# Minibinder design against dihydrofolate reductase

The target was dihydrofolate reductase from a Verrucomicrobiales bacterium.

Target sequence: MMLISLIVAMDRDRAIGSKAGNIPWDLPRDREFFRSYTESKWLAIGRKTYREMEGWFSGHHPIVITRQDDFEPFESRHQVASSLEKAIAMAAEAGAEELVVCGGAELYKSSLPLAEQLRLTRVDTNTGGELRFPDFETLGEWSLQRSESHPADHSNTFATTFEFWKKNN

Starting binder sequence: SEEEKLEKQLEAVKKEKAKVMSSKRSTLRELMDDLKKGKSTEDLLIALIEFIIRIDSKFDKRIEKKKKKIKEVKESQ

Here is the predicted structure of the unmutated complex.
Amino acid sequence: MMLISLIVAMDRDRAIGSKAGNIPWDLPRDREFFRSYTESKWLAIGRKTYREMEGWFSGHHPIVITRQDDFEPFESRHQVASSLEKAIAMAAEAGAEELVVCGGAELYKSSLPLAEQLRLTRVDTNTGGELRFPDFETLGEWSLQRSESHPADHSNTFATTFEFWKKNN
Amino acid sequence: SEEEKLEKQLEAVKKEKAKVMSSKRSTLRELMDDLKKGKSTEDLLIALIEFIIRIDSKFDKRIEKKKKKIKEVKESQ
Repeated sequence: MMLISLIVAMDRDRAIGSKAGNIPWDLPRDREFFRSYTESKWLAIGRKTYREMEGWFSGHHPIVITRQDDFEPFESRHQVASSLEKAIAMAAEAGAEELVVCGGAELYKSSLPLAEQLRLTRVDTNTGGELRFPDFETLGEWSLQRSESHPADHSNTFATTFEFWKKNN
Repeated sequence: SEEEKLEKQLEAVKKEKAKVMSSKRSTLRELMDDLKKGKSTEDLLIALIEFIIRIDSKFDKRIEKKKKKIKEVKESQ
């Protein structure tokens, strides 16, 4: 059975970006975690987020979620799906054990009801960004499994807390 | 109150299920059309159906858990 996981970094107000697309932080620790966690995995990723990641992919299996018929991915091996549900079916049929949802905001919103795991980075700042991760705690259906805090340092401008959440049985 | 909070949560899960079911129907229609045009495979359709069955079962379990909790709260008062 394929698991659906979300991976996301958000500020204190759950902001994950803005319409301008800028991510206002440079956090090597979070980038390193993202690369380590996603290595060789199947990814569900929105068109805008995918474009921002040009040059990032190597052994990954991205499926770009877009209704744009003529979308051309960076590599011919990268796949395109018109909906999250099609991407899920594609990954499952290929034998994927996990599909990692990497954003953006609309994809997080549509995938959260389907997800069983959440890899959340809380960034200790407020960006004012208008695109937000859903307030997943309001339903009382998620349990924090692990939490690891890191202070700001020379390379990481803001303190971060890495959290692993599982959906309750 | 705790009961009011749980009832609000139950209604939210029901709305969530309705959204997911609507999206599933739309995707099924698209995939069936693609299959007729030779743009898809039977294995992809089977994978989608298996996923739909799994998700439907999970929503039902979530709804039943909320209903059971609400009943327990009502009976404790």

All structures and binding outcomes here were predicted from models of the complex, not measured.

## The Glu141 loop and the target's termini

Arg62→Glu, in the binder's second helix, caused a large decrease in predicted affinity. Arg62 had formed a salt bridge with target Glu141, while also lying near the like-charged Lys167. The variant could not be placed on the target with confidence, so its contacts were unknown. Reversing the charge probably turned attraction to Glu141 into repulsion, and the starting design remained the parent sequence.

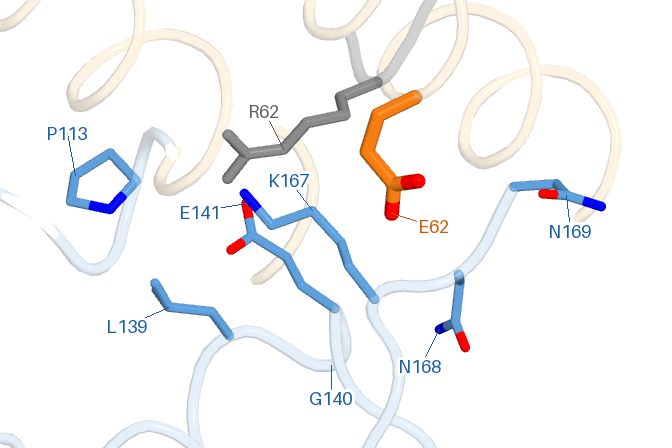
Arg62→Glu near target Glu141, Lys167 and Leu139, with the old side chain in gray, the new one in orange and target residues in blue. These views use one predicted model apiece and draw its polar contacts as dashes; the text follows the consensus of the predictions, so the two can differ.

Arg54→Ala, also in helix 2, was predicted to be tolerated. The arginine had rested against target Met1 and hydrogen-bonded to the backbone of Met2, whereas alanine kept only the Met1 contact. Elsewhere, binder Gln9 and Lys66 lost their hydrogen bonds to the target backbone, and Lys24 gained a salt bridge with target Glu85. The Met2 bond appeared dispensable, but with no net gain the substitution was not kept.

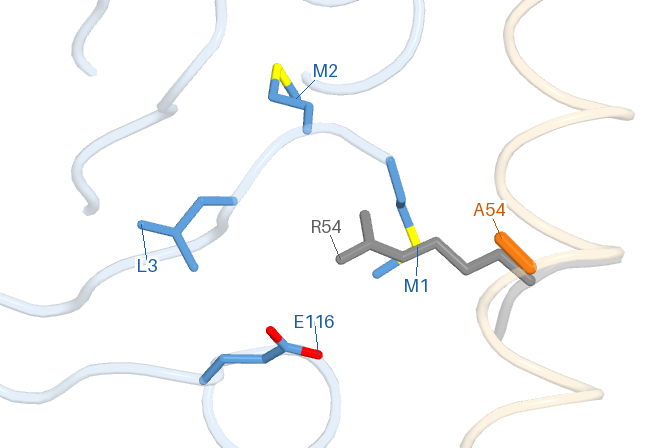
Arg54→Ala beside target Met1, Met2, Leu3 and Glu116.

Predicted affinity increased with Lys65→Ile, further along helix 2. Lysine had hydrogen-bonded to the backbone of the target's C-terminal Asn169, which isoleucine only grazed. Binder Lys24 gained a salt bridge with target Glu85, and binder Val20 lost contact with target Leu114. These contacts did not readily explain the gain, although removing a positive charge from a lysine-rich stretch may have helped. The variant became the parent sequence.

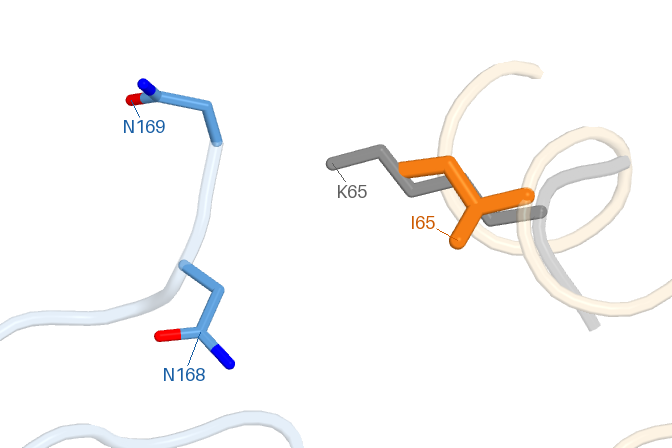
Lys65→Ile next to target Asn168 and Asn169.

## Pro113 and the helix from Glu85 to Glu93

Glu16→Met, in helix 1, left predicted affinity essentially unchanged. Glutamate had lain against target Pro113, and methionine kept that contact while also reaching Leu139. Binder Val20 regained target Leu114, and binder Arg62 added a hydrogen bond to the Pro113 backbone. A nonpolar side chain suited these neighbors chemically, yet the extra contacts brought no clear benefit, and Glu16 stayed.

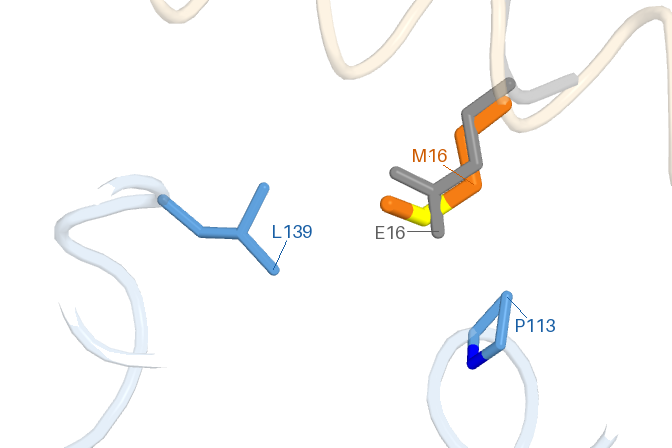
Glu16→Met with target Pro113 and Leu139.

Lys24→Phe/Leu44→Met produced a large increase in predicted affinity. In helix 1, Lys24 had touched only target Glu85, with which it formed a salt bridge. Phenylalanine gave up the charge pair but fitted against Glu85, Ile88 and Leu114. In helix 2, Met44 kept leucine's contacts with target Ala89 and Met90 and extended to Glu93, which also gained a hydrogen bond from binder Thr41.

Covering the hydrophobic Ile88 and Leu114 with an aromatic ring was a plausible source of the gain, since it would shield them from water. The two substitutions came together, however, so neither could be credited alone. Both were carried into the new parent sequence.

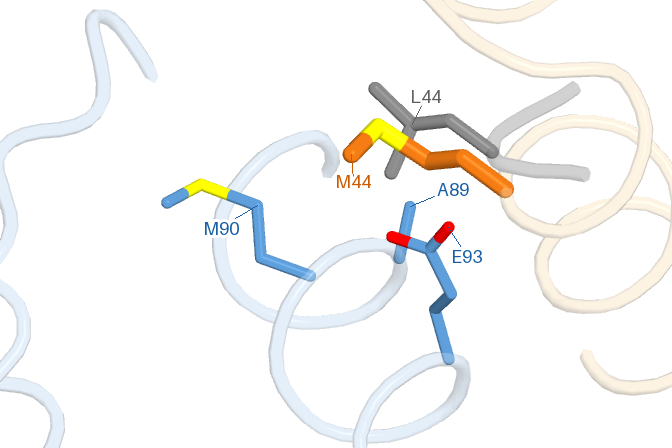
Leu44→Met against target Ala89, Met90 and Glu93.

Glu16→Met/Ile65→Asn made no appreciable difference to predicted affinity. This time Met16 touched only target Pro113, as glutamate had. Asn65 restored the hydrogen bond to the target's Asn169 backbone that isoleucine could not make. The result suggested that this bond mattered little, and that the earlier gain at position 65 owed more to losing lysine than to acquiring isoleucine. Neither substitution was retained.

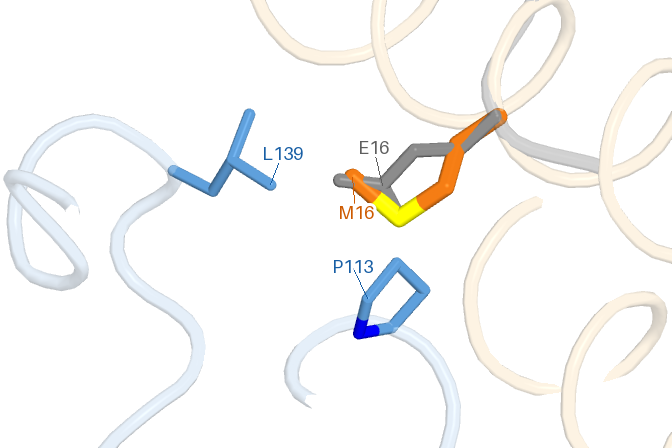
Glu16→Met alongside target Pro113 and Leu139.

Phe51→Leu/Lys66→Ser, both in helix 2, was predicted to be severely damaging. Phe51 had contacted target Ile4 and Ile88, but the smaller leucine reached only Ile88. Lys66 had hydrogen-bonded to the backbone of target Leu139 and lain along Glu141, while the short serine made no lasting contact. Binder Gln9 also lost its bond to the Thr138 backbone, and binder Ala47 and Leu48 lost target Ala92 and Ala89, respectively. Weakening two separate parts of the interface at once may have caused the drop, and the parent sequence was kept.

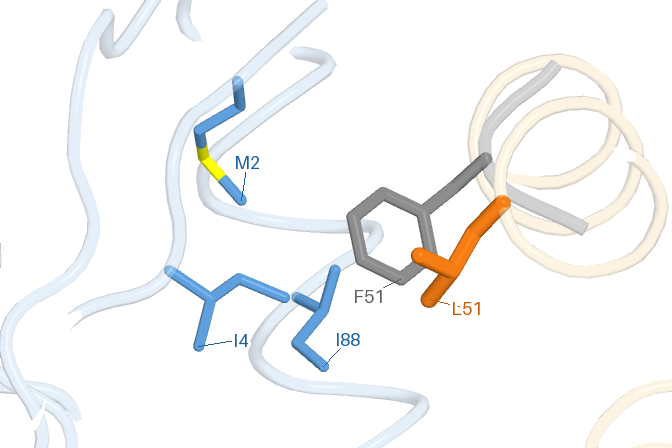
Phe51→Leu near target Met2, Ile4 and Ile88.

With Met44→Leu/Phe51→Pro, predicted affinity held about level. Leu44 touched the same target residues as methionine: Ala89, Met90 and Glu93. Pro51 kept Ile88 and lost Ile4, just as leucine had at that position. The salt bridge from binder Asp34 to target Lys86 and the bond from Thr41 to Glu93 also disappeared.

Proline usually destabilizes a helix, so this tolerance deserved caution. Still, it suggested that losing Ile4 could not alone explain the preceding drop, which shifted suspicion to Ser66 or to that particular combination. It also pointed toward Phe24 as the more important half of the earlier pair. The variant was not adopted.

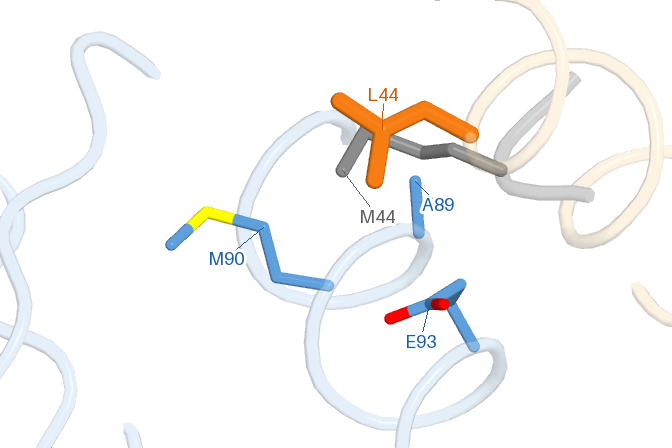
Met44→Leu facing target Ala89, Met90 and Glu93.

## The surface around Leu139

Predicted affinity fell sharply with Phe59→Gln/Arg62→Lys. In helix 2, Phe59 had only brushed target Pro113, while Arg62 had contacted Glu141 and Lys167 and formed a salt bridge with the former. Modeling gave no reliable placement for the variant. Lysine preserved the charge, so arginine's longer reach and broader hydrogen-bonding group may have mattered. Alternatively, Phe59 may have supported the binder's own fold. The pair could not distinguish these explanations and was discarded.

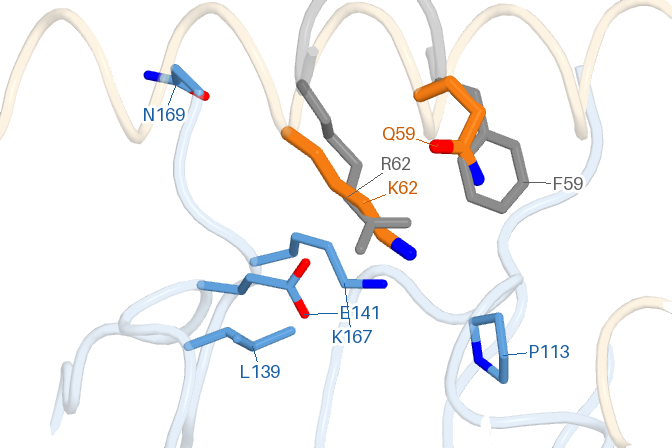
Phe59→Gln/Arg62→Lys near target Pro113, Leu139, Glu141 and Lys167.

Glu16→Asp/Leu31→Lys, both in helix 1, was predicted to be tolerated. The shorter aspartate still reached target Pro113. Leu31 had made only glancing contact with target Lys86 and Ala89, and lysine remained at the fringe of Lys86. Binder Asp34 again lost its salt bridge with Lys86 without an evident penalty. Neither position seemed to demand a particular side chain, and the parent sequence stood.

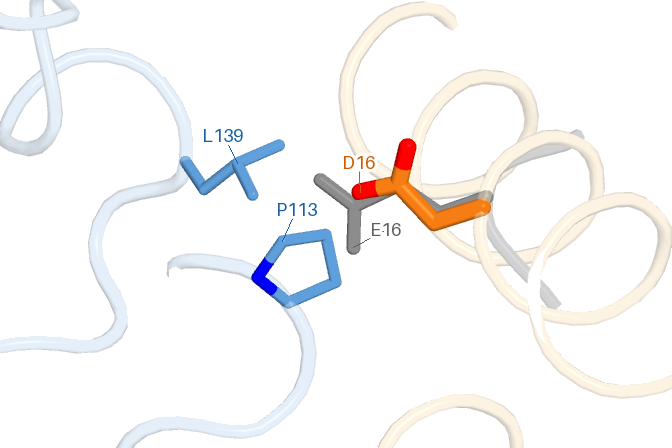
Glu16→Asp with target Pro113 and Leu139.

Ala12→Leu, early in helix 1, had little effect on predicted affinity. Alanine had scarcely reached target Leu139, and leucine made fuller contact without changing the rest of the interface. As with methionine at position 16, adding nonpolar bulk against Leu139 appeared to offer little, so Ala12 was kept.

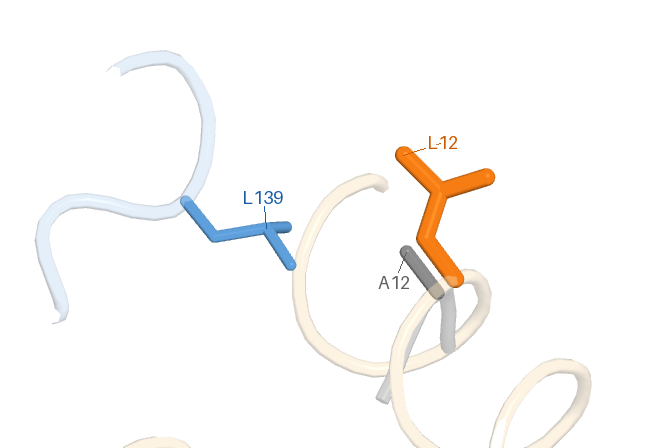
Ala12→Leu against target Leu139.

## The acidic residues Glu93 and Glu141

Met44→Lys/Glu50→Trp, both in helix 2, was predicted to be neutral. Lys44 preserved the contacts with target Ala89, Met90 and Glu93 and added a salt bridge to Glu93. Its long aliphatic stem could presumably stand in for methionine. Trp50, despite its size, made no more than the marginal contact with target Met1 that glutamate had. The pair was not carried forward.

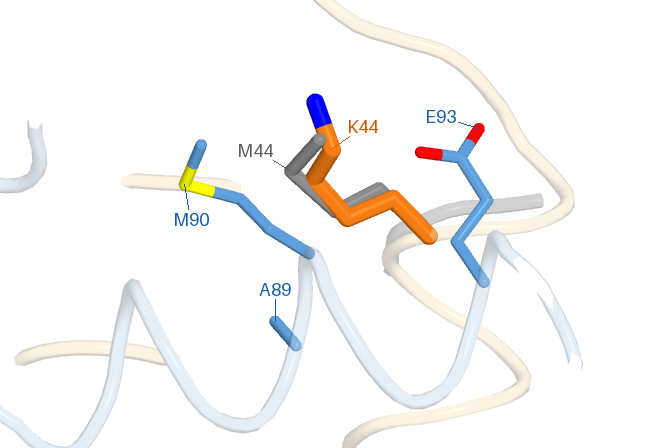
Met44→Lys beside target Ala89, Met90 and Glu93.

Predicted affinity neither rose nor fell appreciably with Lys66→Tyr. Like lysine, tyrosine hydrogen-bonded to the backbone of target Leu139 and lay against Glu141, and it added a hydrogen bond to Glu141. Binder Arg62 lost its packing against target Lys167. A positive charge thus seemed unnecessary at position 66 when the side chain could still reach this loop and donate a hydrogen bond. Lys66 remained in the parent sequence.

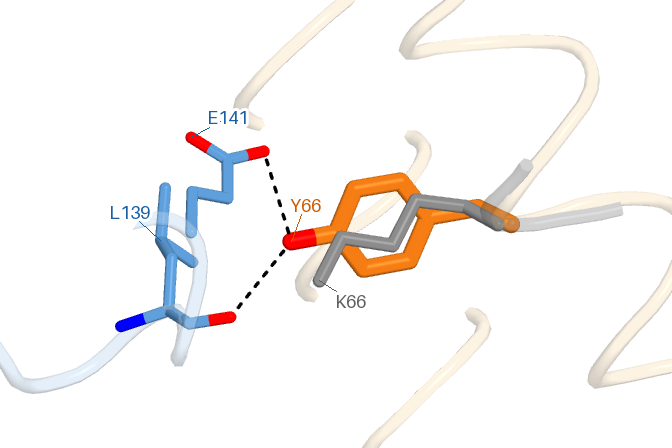
Lys66→Tyr at target Leu139 and Glu141.

Asp43→Tyr, near the start of helix 2, was also predicted to be tolerated. Aspartate had sat against the like-charged target Glu93. Tyrosine kept the contact and removed the charge clash, but the hydrogen bond from binder Thr41 to Glu93 was lost. The two effects may have canceled, or the repulsion may have been weak to begin with. The substitution was not kept.

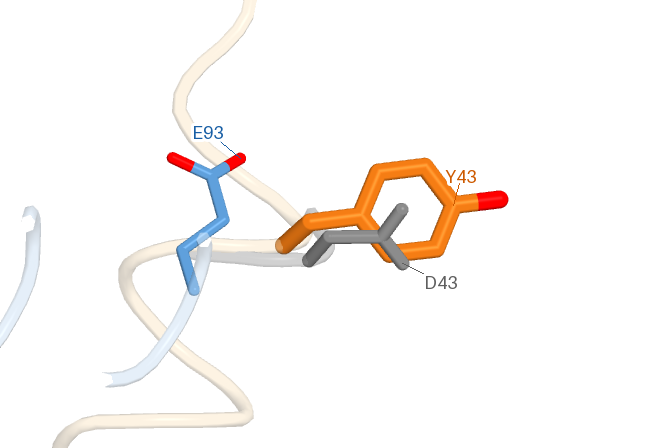
Asp43→Tyr next to target Glu93.

Lys66→Arg left predicted affinity about where it was. Arginine retained the bond to the target's Leu139 backbone and the contact with Glu141, and added a salt bridge to Glu141. Meanwhile, binder Gln9 lost its bond to the Thr138 backbone, and Arg62 no longer pressed against Lys167. Arginine appeared to be another long donor that could fill the role without improving it, and the parent sequence was unchanged.

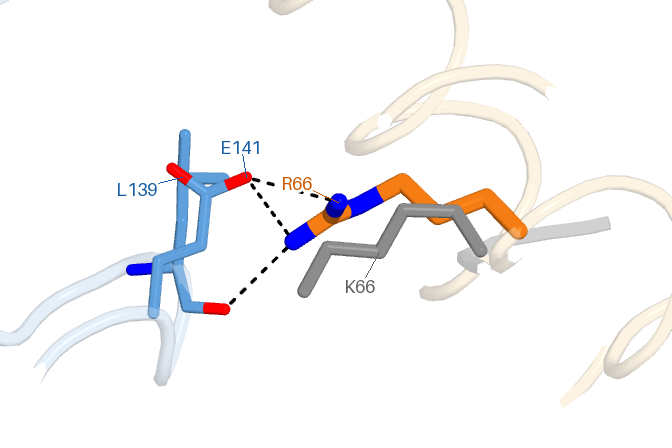
Lys66→Arg at target Leu139 and Glu141.

## The resulting design

The best design carried Lys24→Phe/Leu44→Met/Lys65→Ile. Its predicted affinity was far higher than that of the starting binder, and its interface was modeled with confidence.

Final binder sequence: SEEEKLEKQLEAVKKEKAKVMSSFRSTLRELMDDLKKGKSTEDMLIALIEFIIRIDSKFDKRIEIKKKKIKEVKESQ

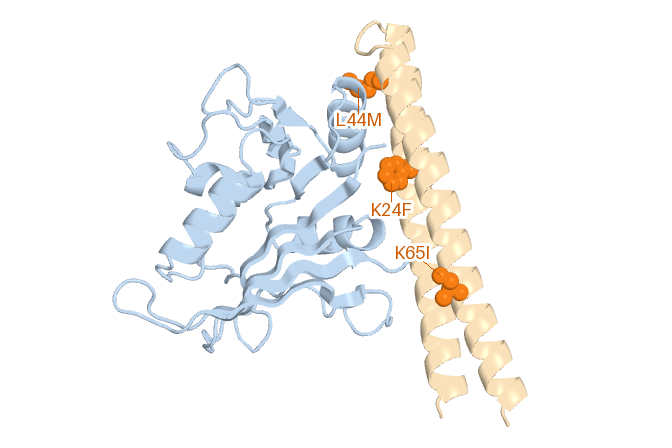
The final complex, with the target in pale blue, the binder in pale orange and the side chains that differ from the start as orange spheres.

## What the target wanted from a binder

The predictions favored hydrophobic coverage of target Ile88 and Leu114, provided by binder Phe24 alongside Phe51 and Ile55. Phe24 was the likeliest source of the largest gain, although it was never tested alone. Position 44 accepted leucine, methionine or lysine, all with enough aliphatic length to lie over target Ala89 and Met90.

At the target's Leu139–Glu141 loop, the predictions favored arginine at binder position 62 and a long hydrogen-bond donor at 66, whether lysine, arginine or tyrosine. Position 65 did better with an uncharged residue than with lysine. Extra bulk or new contacts at positions 12, 16, 43 and 50 brought no predicted advantage, and neither did further salt bridges to Glu93 or Glu141.

The clearest thing to avoid was an acidic residue at position 62, facing Glu141. The predictions also strongly disfavored Phe59→Gln/Arg62→Lys and Phe51→Leu/Lys66→Ser, although the contribution of each substitution within those pairs remained unresolved.